# Substitutions in a minibinder against a Hymenobacter AraC family regulator

The starting design was a 68-residue helical minibinder that lay with its second and third helices against an AraC family transcriptional regulator from Hymenobacter sp. Nothing was assayed: all structures and effects on binding are a model's predictions.

Target sequence: MPTASAPPADHTPPAEPEQLRQWQEVALPHLSDIQFGPAELARLLALSERTLYRRLGELAGLTPAAWLRELRLDYARRLLEDGRFSTVSEVAHACGFATAKHFGTLYTERFGRKPSDYRT

Starting binder: MEERARRVARALVEAFRSQGMDLYDVAVPFNVNRNELAKELGPGMSPEEQYAFINRVIELVVERYRAQ

Structure prediction before any mutation:
């Protein structure tokens, strides 16, 4: 199990891949909430927004907003692959995208495949 | 409100774990059925209260899963 590189404090933090996984788990059930963003994530992690920005830059090379957008798109891919949704619109809203059209554009740009293609 | 959220979260975690669900599996109902769950779990609350309530329940569910 990898060890975090941060200087020692009262606690040994988890290794970088494990810490990103733990933060993904915290964010994941909130993704359909359009109001859930960097400030809300920082609050759930008990971090200032400044610390969150710094740590995600170190851990993933992304701003918190970009990291959450990537997480939403990755979650959408998992939902589409699972085939448990009725419509593309349902997947879009479950992942916090306001419209299926904008979601489809972002998804296709990111993954090279249309969300509608999963439902053949 | 807080007492109810803790009771609901405890019951949900027990049910989810008895089915072998990980946090990815658990997130699905909160994201796909969020508004319906908020209404079912917080009857008699205003929409704003239901929003706060379901967010608190989710937070407590995740905390219990990670606290092993």
């Amino acid at each position: 199990m990898p060890t975090a590189s941060a200087p020692p404090a009262d606690h040994t933090p988890p290794a970088e891949p494990e810490q990103l996984r733990q933060w993904q788990e915290v964010a994941l059930p909130h993704l359909s909430d359009i109001q859930f963003g960097p400030a809300e994530l920082a609050r759930l992690l008990a971090l200032s927004e400044r610390t969150l920005y710094r740590r995600l830059g170190e851990l993933a090379g992304l701003t918190p907003a970009a990291w959450l957008r990537e997480l939403r798109l990755d979650y959408a891919r998992r939902l589409l692959e699972d085939g448990r949704f009725s419509t593309v619109s349902e997947v879009a809203h479950a992942c916090g995208f306001a419209t299926a059209k904008h979601f489809g554009t972002l998804y296709t740009e990111r993954f090279g495949r249309k969300p509608s293609d999963y439902r053949t | 409100m807080e007492e109810r959220a803790r009771r609901v979260a405890r019951a949900l975690v027990e049910a989810f774990r008895s089915q072998g669900m990980d946090l990815y599996d658990v997130a699905v109902p909160f994201n796909v059925n969020r508004n319906e769950l908020a209404k079912e779990l917080g009857p008699g609350m205003s929409p704003e209260e239901q929003y706060a309530f379901i967010n608190r329940v989710i937070e407590l569910v995740v905390e219990r899963y990670r606290a092993q």

On binder helix 2, L23, Y24, A27 and F30 packed against a target surface formed by E25, L28, P29, Y75 and R78. Binder N31 hydrogen-bonded to the target backbone at L28, L31 and S32, and to the side chains of S32 and Y75. Binder R34 and Y51 both met target D33. Along helix 3, binder I58, E59, V62 and R66 reached target Q22, V26, P29, H30, R43 and L44.

## Y51L

Binder Y51, on helix 3, packed on target D33 and hydrogen-bonded to it. The complex with Y51L was predicted to be far looser than with the starting design, which was kept. The variant had no reliable pose. Leucine offers a carboxylate no hydrogen bond, which may explain the loss.

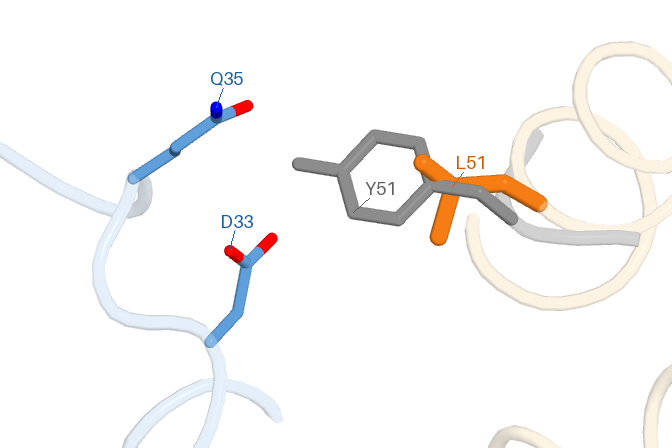
Y51L near target D33 and Q35, with the old side chain in gray, the new one in orange and target residues in blue. Throughout, dashed lines are the polar contacts of just the one model drawn; a bond that most other predictions lack is treated as absent in the text.

## V32F

Binder V32, on helix 2, only grazed target A94. V32F improved predicted binding and became the best design so far. The phenylalanine packed on target L79, E90 and A94, although binder Y24 lost contact with target L28. The ring probably covered a largely nonpolar patch that valine was too short to reach.

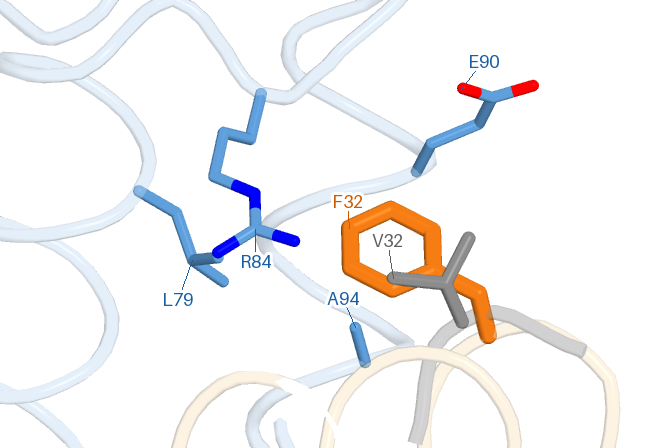
V32F with target L79, R84, E90 and A94.

## A27V

Binder A27, on helix 2, sat against target L28 and P29. A27V yielded a binder expected to grip far less firmly than the V32F design. Valine added target Y75, and new contacts appeared elsewhere, including a salt bridge from binder D22 to target R78. However, binder N31 lost hydrogen bonds to target L31 and S32, and binder F30 left target P29. The branched side chain probably shifted the helix out of its close fit.

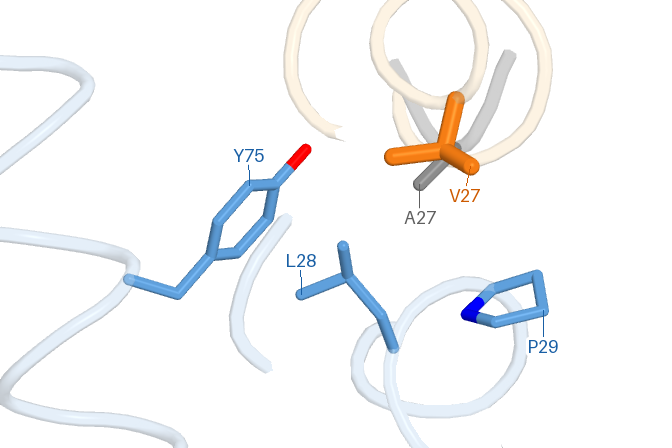
A27V with target L28, P29 and Y75.

## Y51H

This substitution replaced the binder tyrosine that packed on and hydrogen-bonded to target D33. The modelled complex was about as tight as with the best design so far, so Y51 stayed. Histidine kept both interactions, while binder V62 lost contact with target P29. Taken with Y51L, this suggested that a ring able to donate a hydrogen bond suits the position.

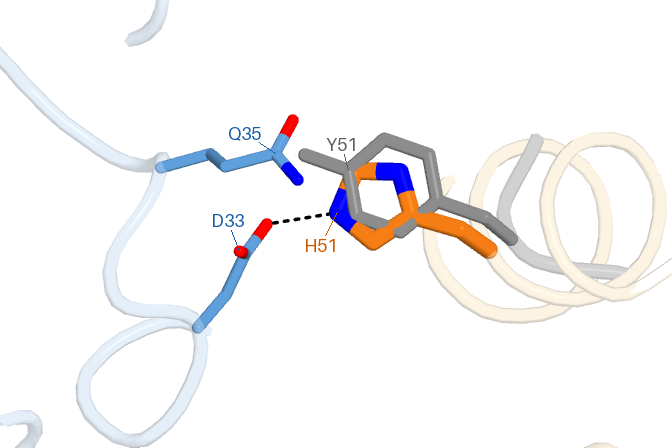
Y51H with target D33 and Q35.

## Y24F

Binder Y24, on helix 2, packed on target Y75 and R78. Y24F did not noticeably move predicted binding and was not adopted. Phenylalanine kept both contacts and added target L79, so the ring seemed to matter more than the hydroxyl.

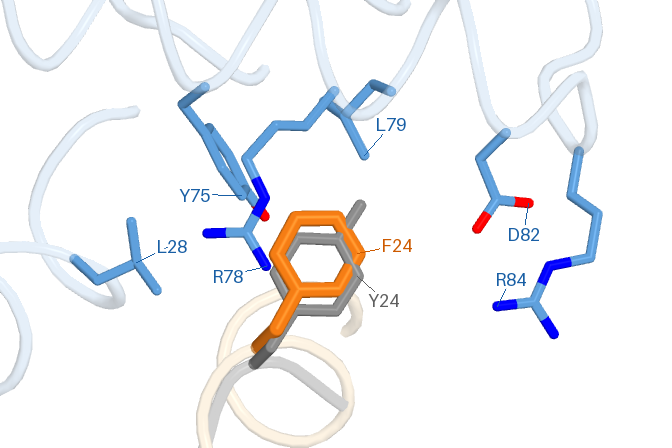
Y24F with target L28, Y75, R78 and L79.

## V28S

Binder V28, on helix 2, lightly brushed target Y75, L79 and R84. V28S gave a binder predicted to hold the target far less firmly than the best design so far. No dependable pose emerged. Such light contacts hardly explain the size of the loss, though serine may have left too little bulk beside target L79.

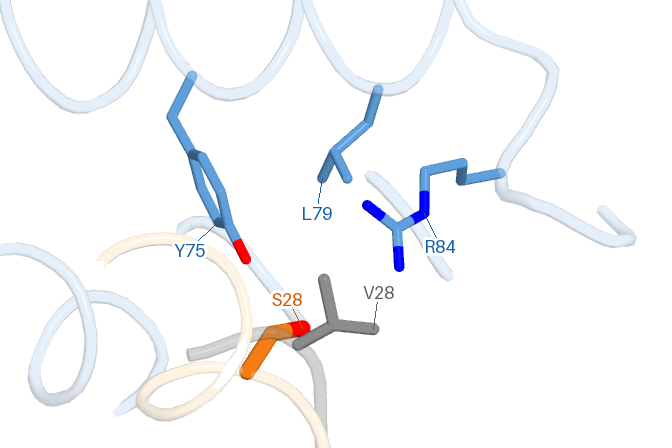
V28S laid onto the earlier design's pose, with target Y75, L79 and R84.

## Y24E+F32W

Binder Y24 rested on target Y75 and R78, and binder F32 on target L79, E90 and A94. The complex bearing Y24E+F32W was computed to be far looser than with the best design so far. The model could not place this binder with confidence. Glutamate removed a packing ring and tryptophan may have been too large, but their effects could not be separated.

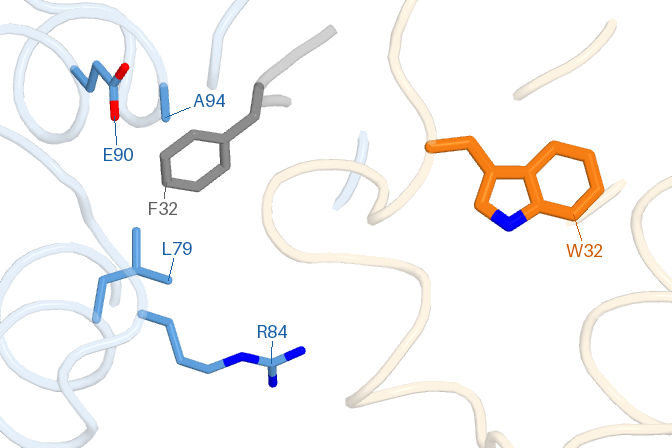
F32W, from Y24E+F32W, laid onto the earlier design's pose, with target L79, R84, E90 and A94.

## Y24E+V28Y

Here binder Y24, against target Y75 and R78, was replaced along with V28, which just reached target Y75, L79 and R84. The pair severely impaired predicted binding and left no reliable pose. Y24E was common to this design and the previous one, hinting that a possible charge pair with target R78 could not replace ring packing. It was never tried alone, however, and tyrosine at 28 may have crowded the site.

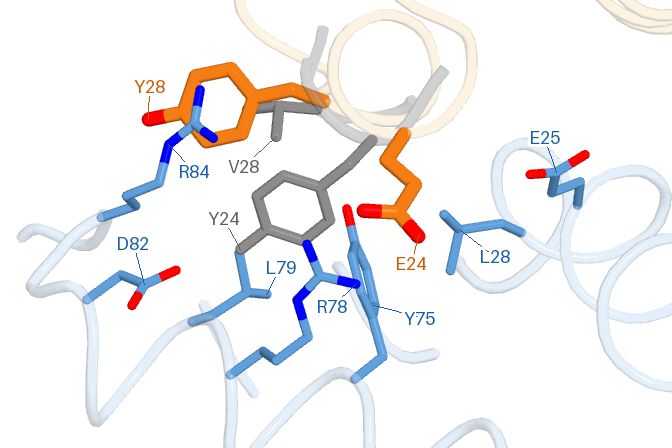
Y24E+V28Y laid onto the earlier design's pose, with target residues including Y75, R78, L79 and R84.

## D22S+F32V

Binder D22, in a loop, had no stable target contact, while F32 packed on target L79, E90 and A94. D22S+F32V yielded a binder expected to grip less firmly than the best design so far. S22 likewise stayed off the target, valine packed only on target F85, and binder Y24 regained target L28. The loss was consistent with undoing V32F, though D22S may have contributed.

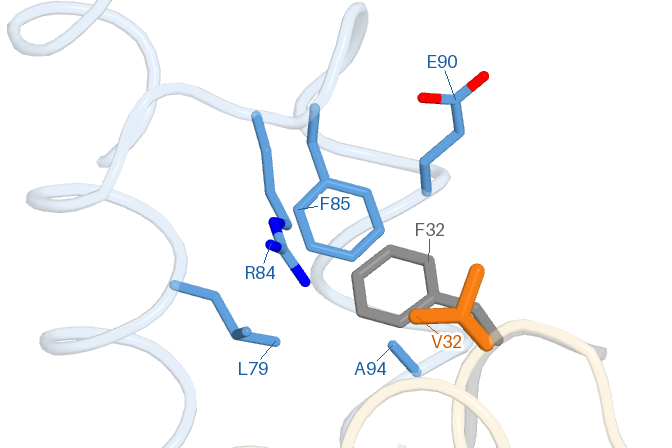
F32V, from D22S+F32V, with target L79, R84, F85, E90 and A94.

## L23K+E59W

Binder L23, on helix 2, packed on target E25, and binder E59, on helix 3, on target L44. The predicted complex with L23K+E59W was far looser than with the best design so far. Lysine added a salt bridge to target E25 and tryptophan added packing on target V26, while binder Y24 exchanged target Y75 for L28. The new contacts did not explain the loss, and neither substitution could be singled out.

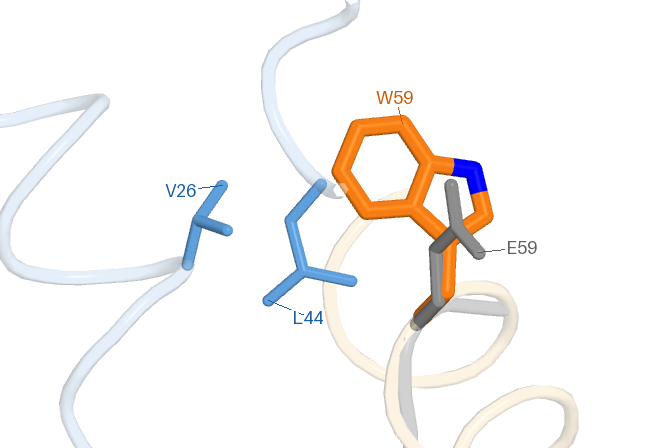
E59W, from L23K+E59W, with the old binder laid onto the new pose beside target V26 and L44.

## P29H+A52R

Neither binder P29, on helix 2, nor binder A52, on helix 3, touched the target consistently. P29H+A52R improved predicted binding and was carried forward with V32F as the best design so far.

The new residues also stayed off the target. Elsewhere, binder Y24 regained target L28 and binder V28 settled onto target Y75 and L79, while binder F30 lost target P29. The effect was presumably indirect. Proline distorts helices, so removing it may have let helix 2 seat better, but A52R could equally have contributed.

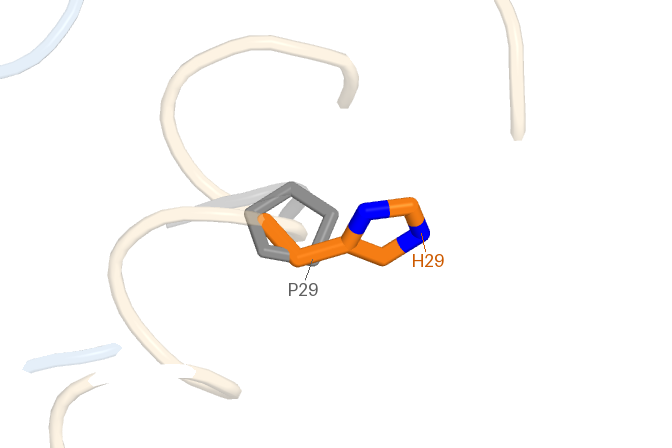
P29H, from P29H+A52R, with no target residue close enough to be drawn.

## A27W+I58L

Binder A27 lay against target L28 and P29, and binder I58, on helix 3, against target P29 and H30. A27W+I58L produced a binder modelled to grip far less firmly than the best design so far.

Tryptophan hydrogen-bonded to the backbone of target L28 and spread onto Y75, L79, A94 and C95, while the leucine kept only target P29. Binder Y24 shifted from target L28 toward L79, binder V28 lost target Y75 and L79, and binder D22 paired with target R78. As with A27V, bulk at 27 probably displaced helix 2, although I58L may have shared the cost.

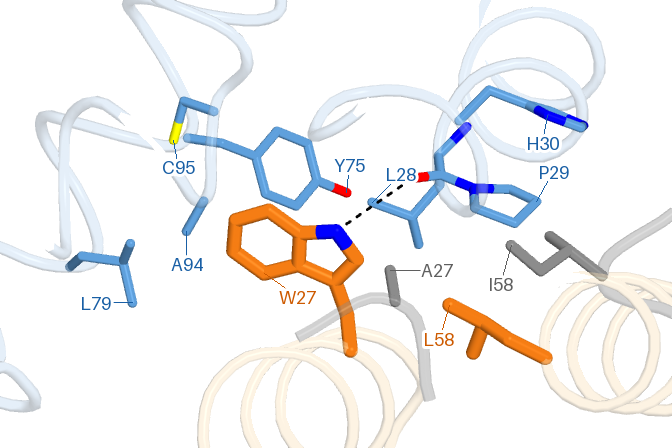
A27W+I58L with target residues including L28, P29, H30, Y75 and L79.

## E59D

In the best design so far, binder E59 formed a salt bridge with target R43 and packed on target L44. The complex with E59D was predicted to be about as tight, and E59 stayed. The shorter aspartate kept target L44 but traded the salt bridge for a hydrogen bond to target H30, which binder N55 now also touched. The new contacts may have offset the lost one.

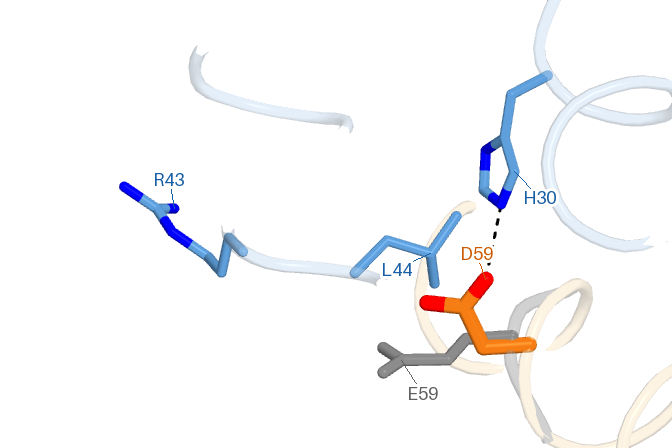
E59D with target H30, R43 and L44.

## L23G+R34E

Binder L23 packed on target E25, and binder R34, on helix 2, packed on and formed a salt bridge with target D33. L23G+R34E greatly impaired computed binding, and the variant had no trustworthy pose. Glutamate would put like charges together at target D33, while glycine removes packing and tends to destabilize helices. Either could have been responsible.

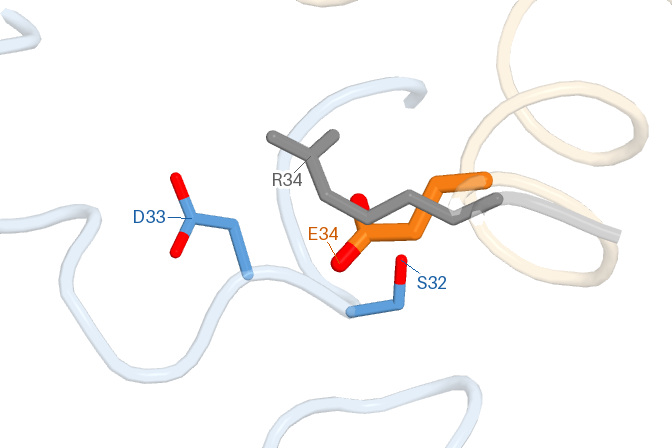
R34E, from L23G+R34E, laid onto the earlier design's pose, with target S32 and D33.

## R34M+E59K

This pair replaced two salt-bridging binder residues, R34 at target D33 and E59 at target R43. It yielded a binder expected to grip less firmly than the best design so far. Methionine only skimmed target P29 and S32, and lysine kept just the packing on target L44. Binder Y24 also lost target L28, and binder V28 lost target L79. Losing both charge pairs was a plausible cause, though their shares were unknown.

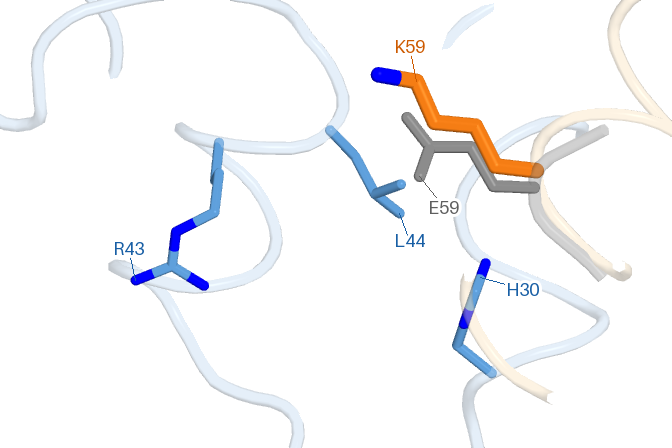
E59K, from R34M+E59K, with target H30, R43 and L44.

## E14A

Binder E14, on helix 1, made no lasting contact with the target. The modelled complex with E14A was essentially no different in strength from that with the best design so far, which was retained. Alanine made no contact either, as expected away from the interface.

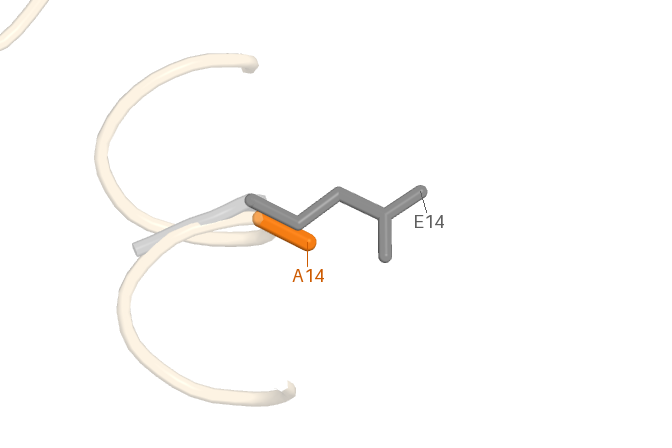
E14A, with no target residue near enough to be drawn.

## V28Q+R66H

Binder V28 packed on target Y75, L79 and R84. Binder R66, on helix 3, hydrogen-bonded to target Q22 and packed on target V26. V28Q+R66H left predicted binding about unchanged and was not kept.

Glutamine retained only target L79, histidine packed on target Q22 and hydrogen-bonded to E25, and binder Y24 lost target L28. Unless the two substitutions offset each other, position 28 could accept a polar residue, perhaps because glutamine, unlike serine, has enough carbon chain to pack.

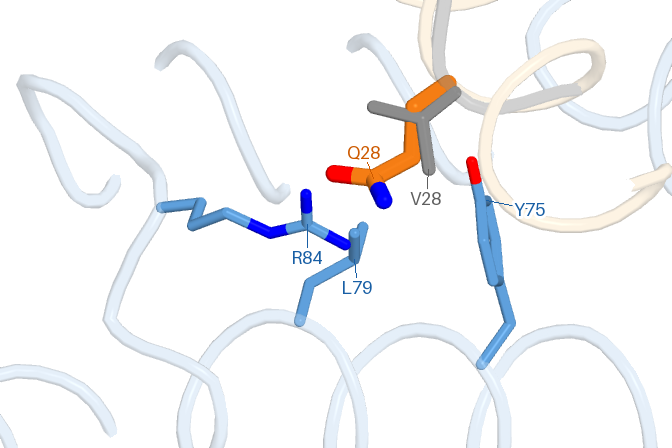
V28Q, from V28Q+R66H, with target Y75, L79 and R84.

## Y24F on the P29H+A52R background

Binder Y24 now packed on target L28 as well as Y75 and R78. Y24F gave a binder predicted to grip about as firmly as the best design so far, so tyrosine stayed. Phenylalanine kept all three contacts, while binder F30 regained target P29 and binder V28 lost target L79. The hydroxyl again appeared dispensable.

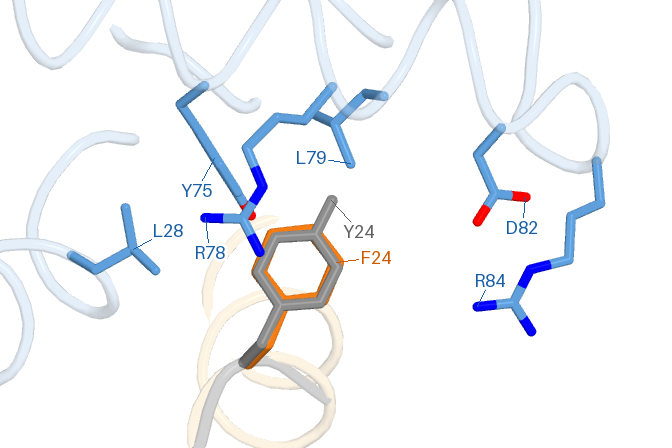
Y24F with target L28, Y75, R78 and L79.

## A27S

Binder A27 still packed on target L28 and P29. The complex with A27S was computed to be about as tight as with the best design so far, and alanine was retained. Serine kept both contacts, and only the contact between binder V28 and target R84 was lost. Alongside the valine and tryptophan designs, this suggested that small size mattered more here than polarity.

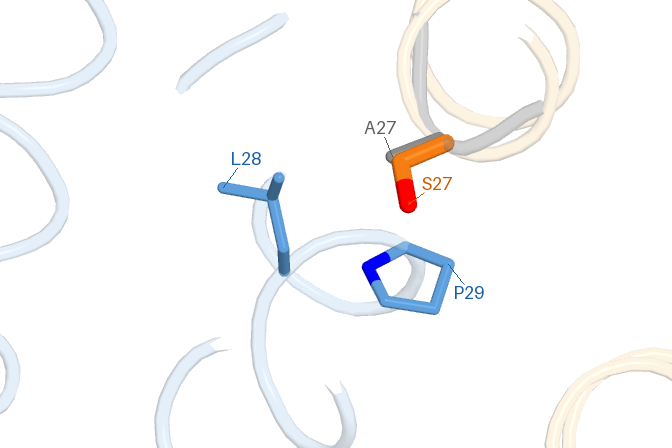
A27S with target L28 and P29.

## The final design

The best design overall was P29H+V32F+A52R, predicted to bind far better than the starting design, with a confidently modelled interface.

Final binder: MEERARRVARALVEAFRSQGMDLYDVAVHFNFNRNELAKELGPGMSPEEQYRFINRVIELVVERYRAQ

Binder F32 packed on target L79, F85, E90 and A94, and binder D25 formed a salt bridge with target R84.

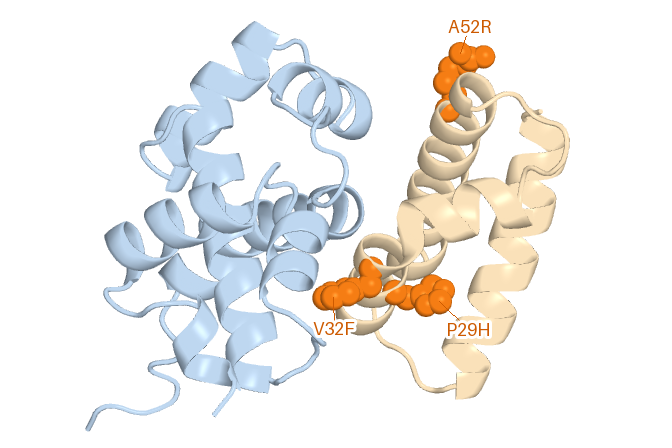
The whole final complex, with the target in pale blue, the binder in pale orange and side chains that differ from the start as orange spheres.

## What this target wants from a binder

The predictions favored a closely seated helix 2, with tyrosine or phenylalanine at binder position 24, alanine or serine at 27, and phenylalanine at 32 to cover target L79 and A94. Position 28 appeared to need moderate bulk, as in valine or possibly glutamine. Binder N31 supplied a dense hydrogen-bond network, although it was never varied. Histidine at 29 and arginine at 52 were favored as a pair, without touching the target.

At target D33, the predictions favored tyrosine or histidine at binder position 51 and, less certainly, arginine at 34. Either acidic residue suited position 59, near target H30, R43 and L44, while binder L23, I58, V62 and R66 completed the interface.

The clearest things to avoid, by these predictions, were valine at 27, serine at 28 and leucine at 51. Glutamate at 24 or 34, tryptophan at 27, 32 or 59, tyrosine at 28, lysine at 23 or 59 and glycine at 23 were suspect, but appeared only in pairs. Extra contacts at one position did not guarantee better predicted binding, especially when neighboring residues lost theirs.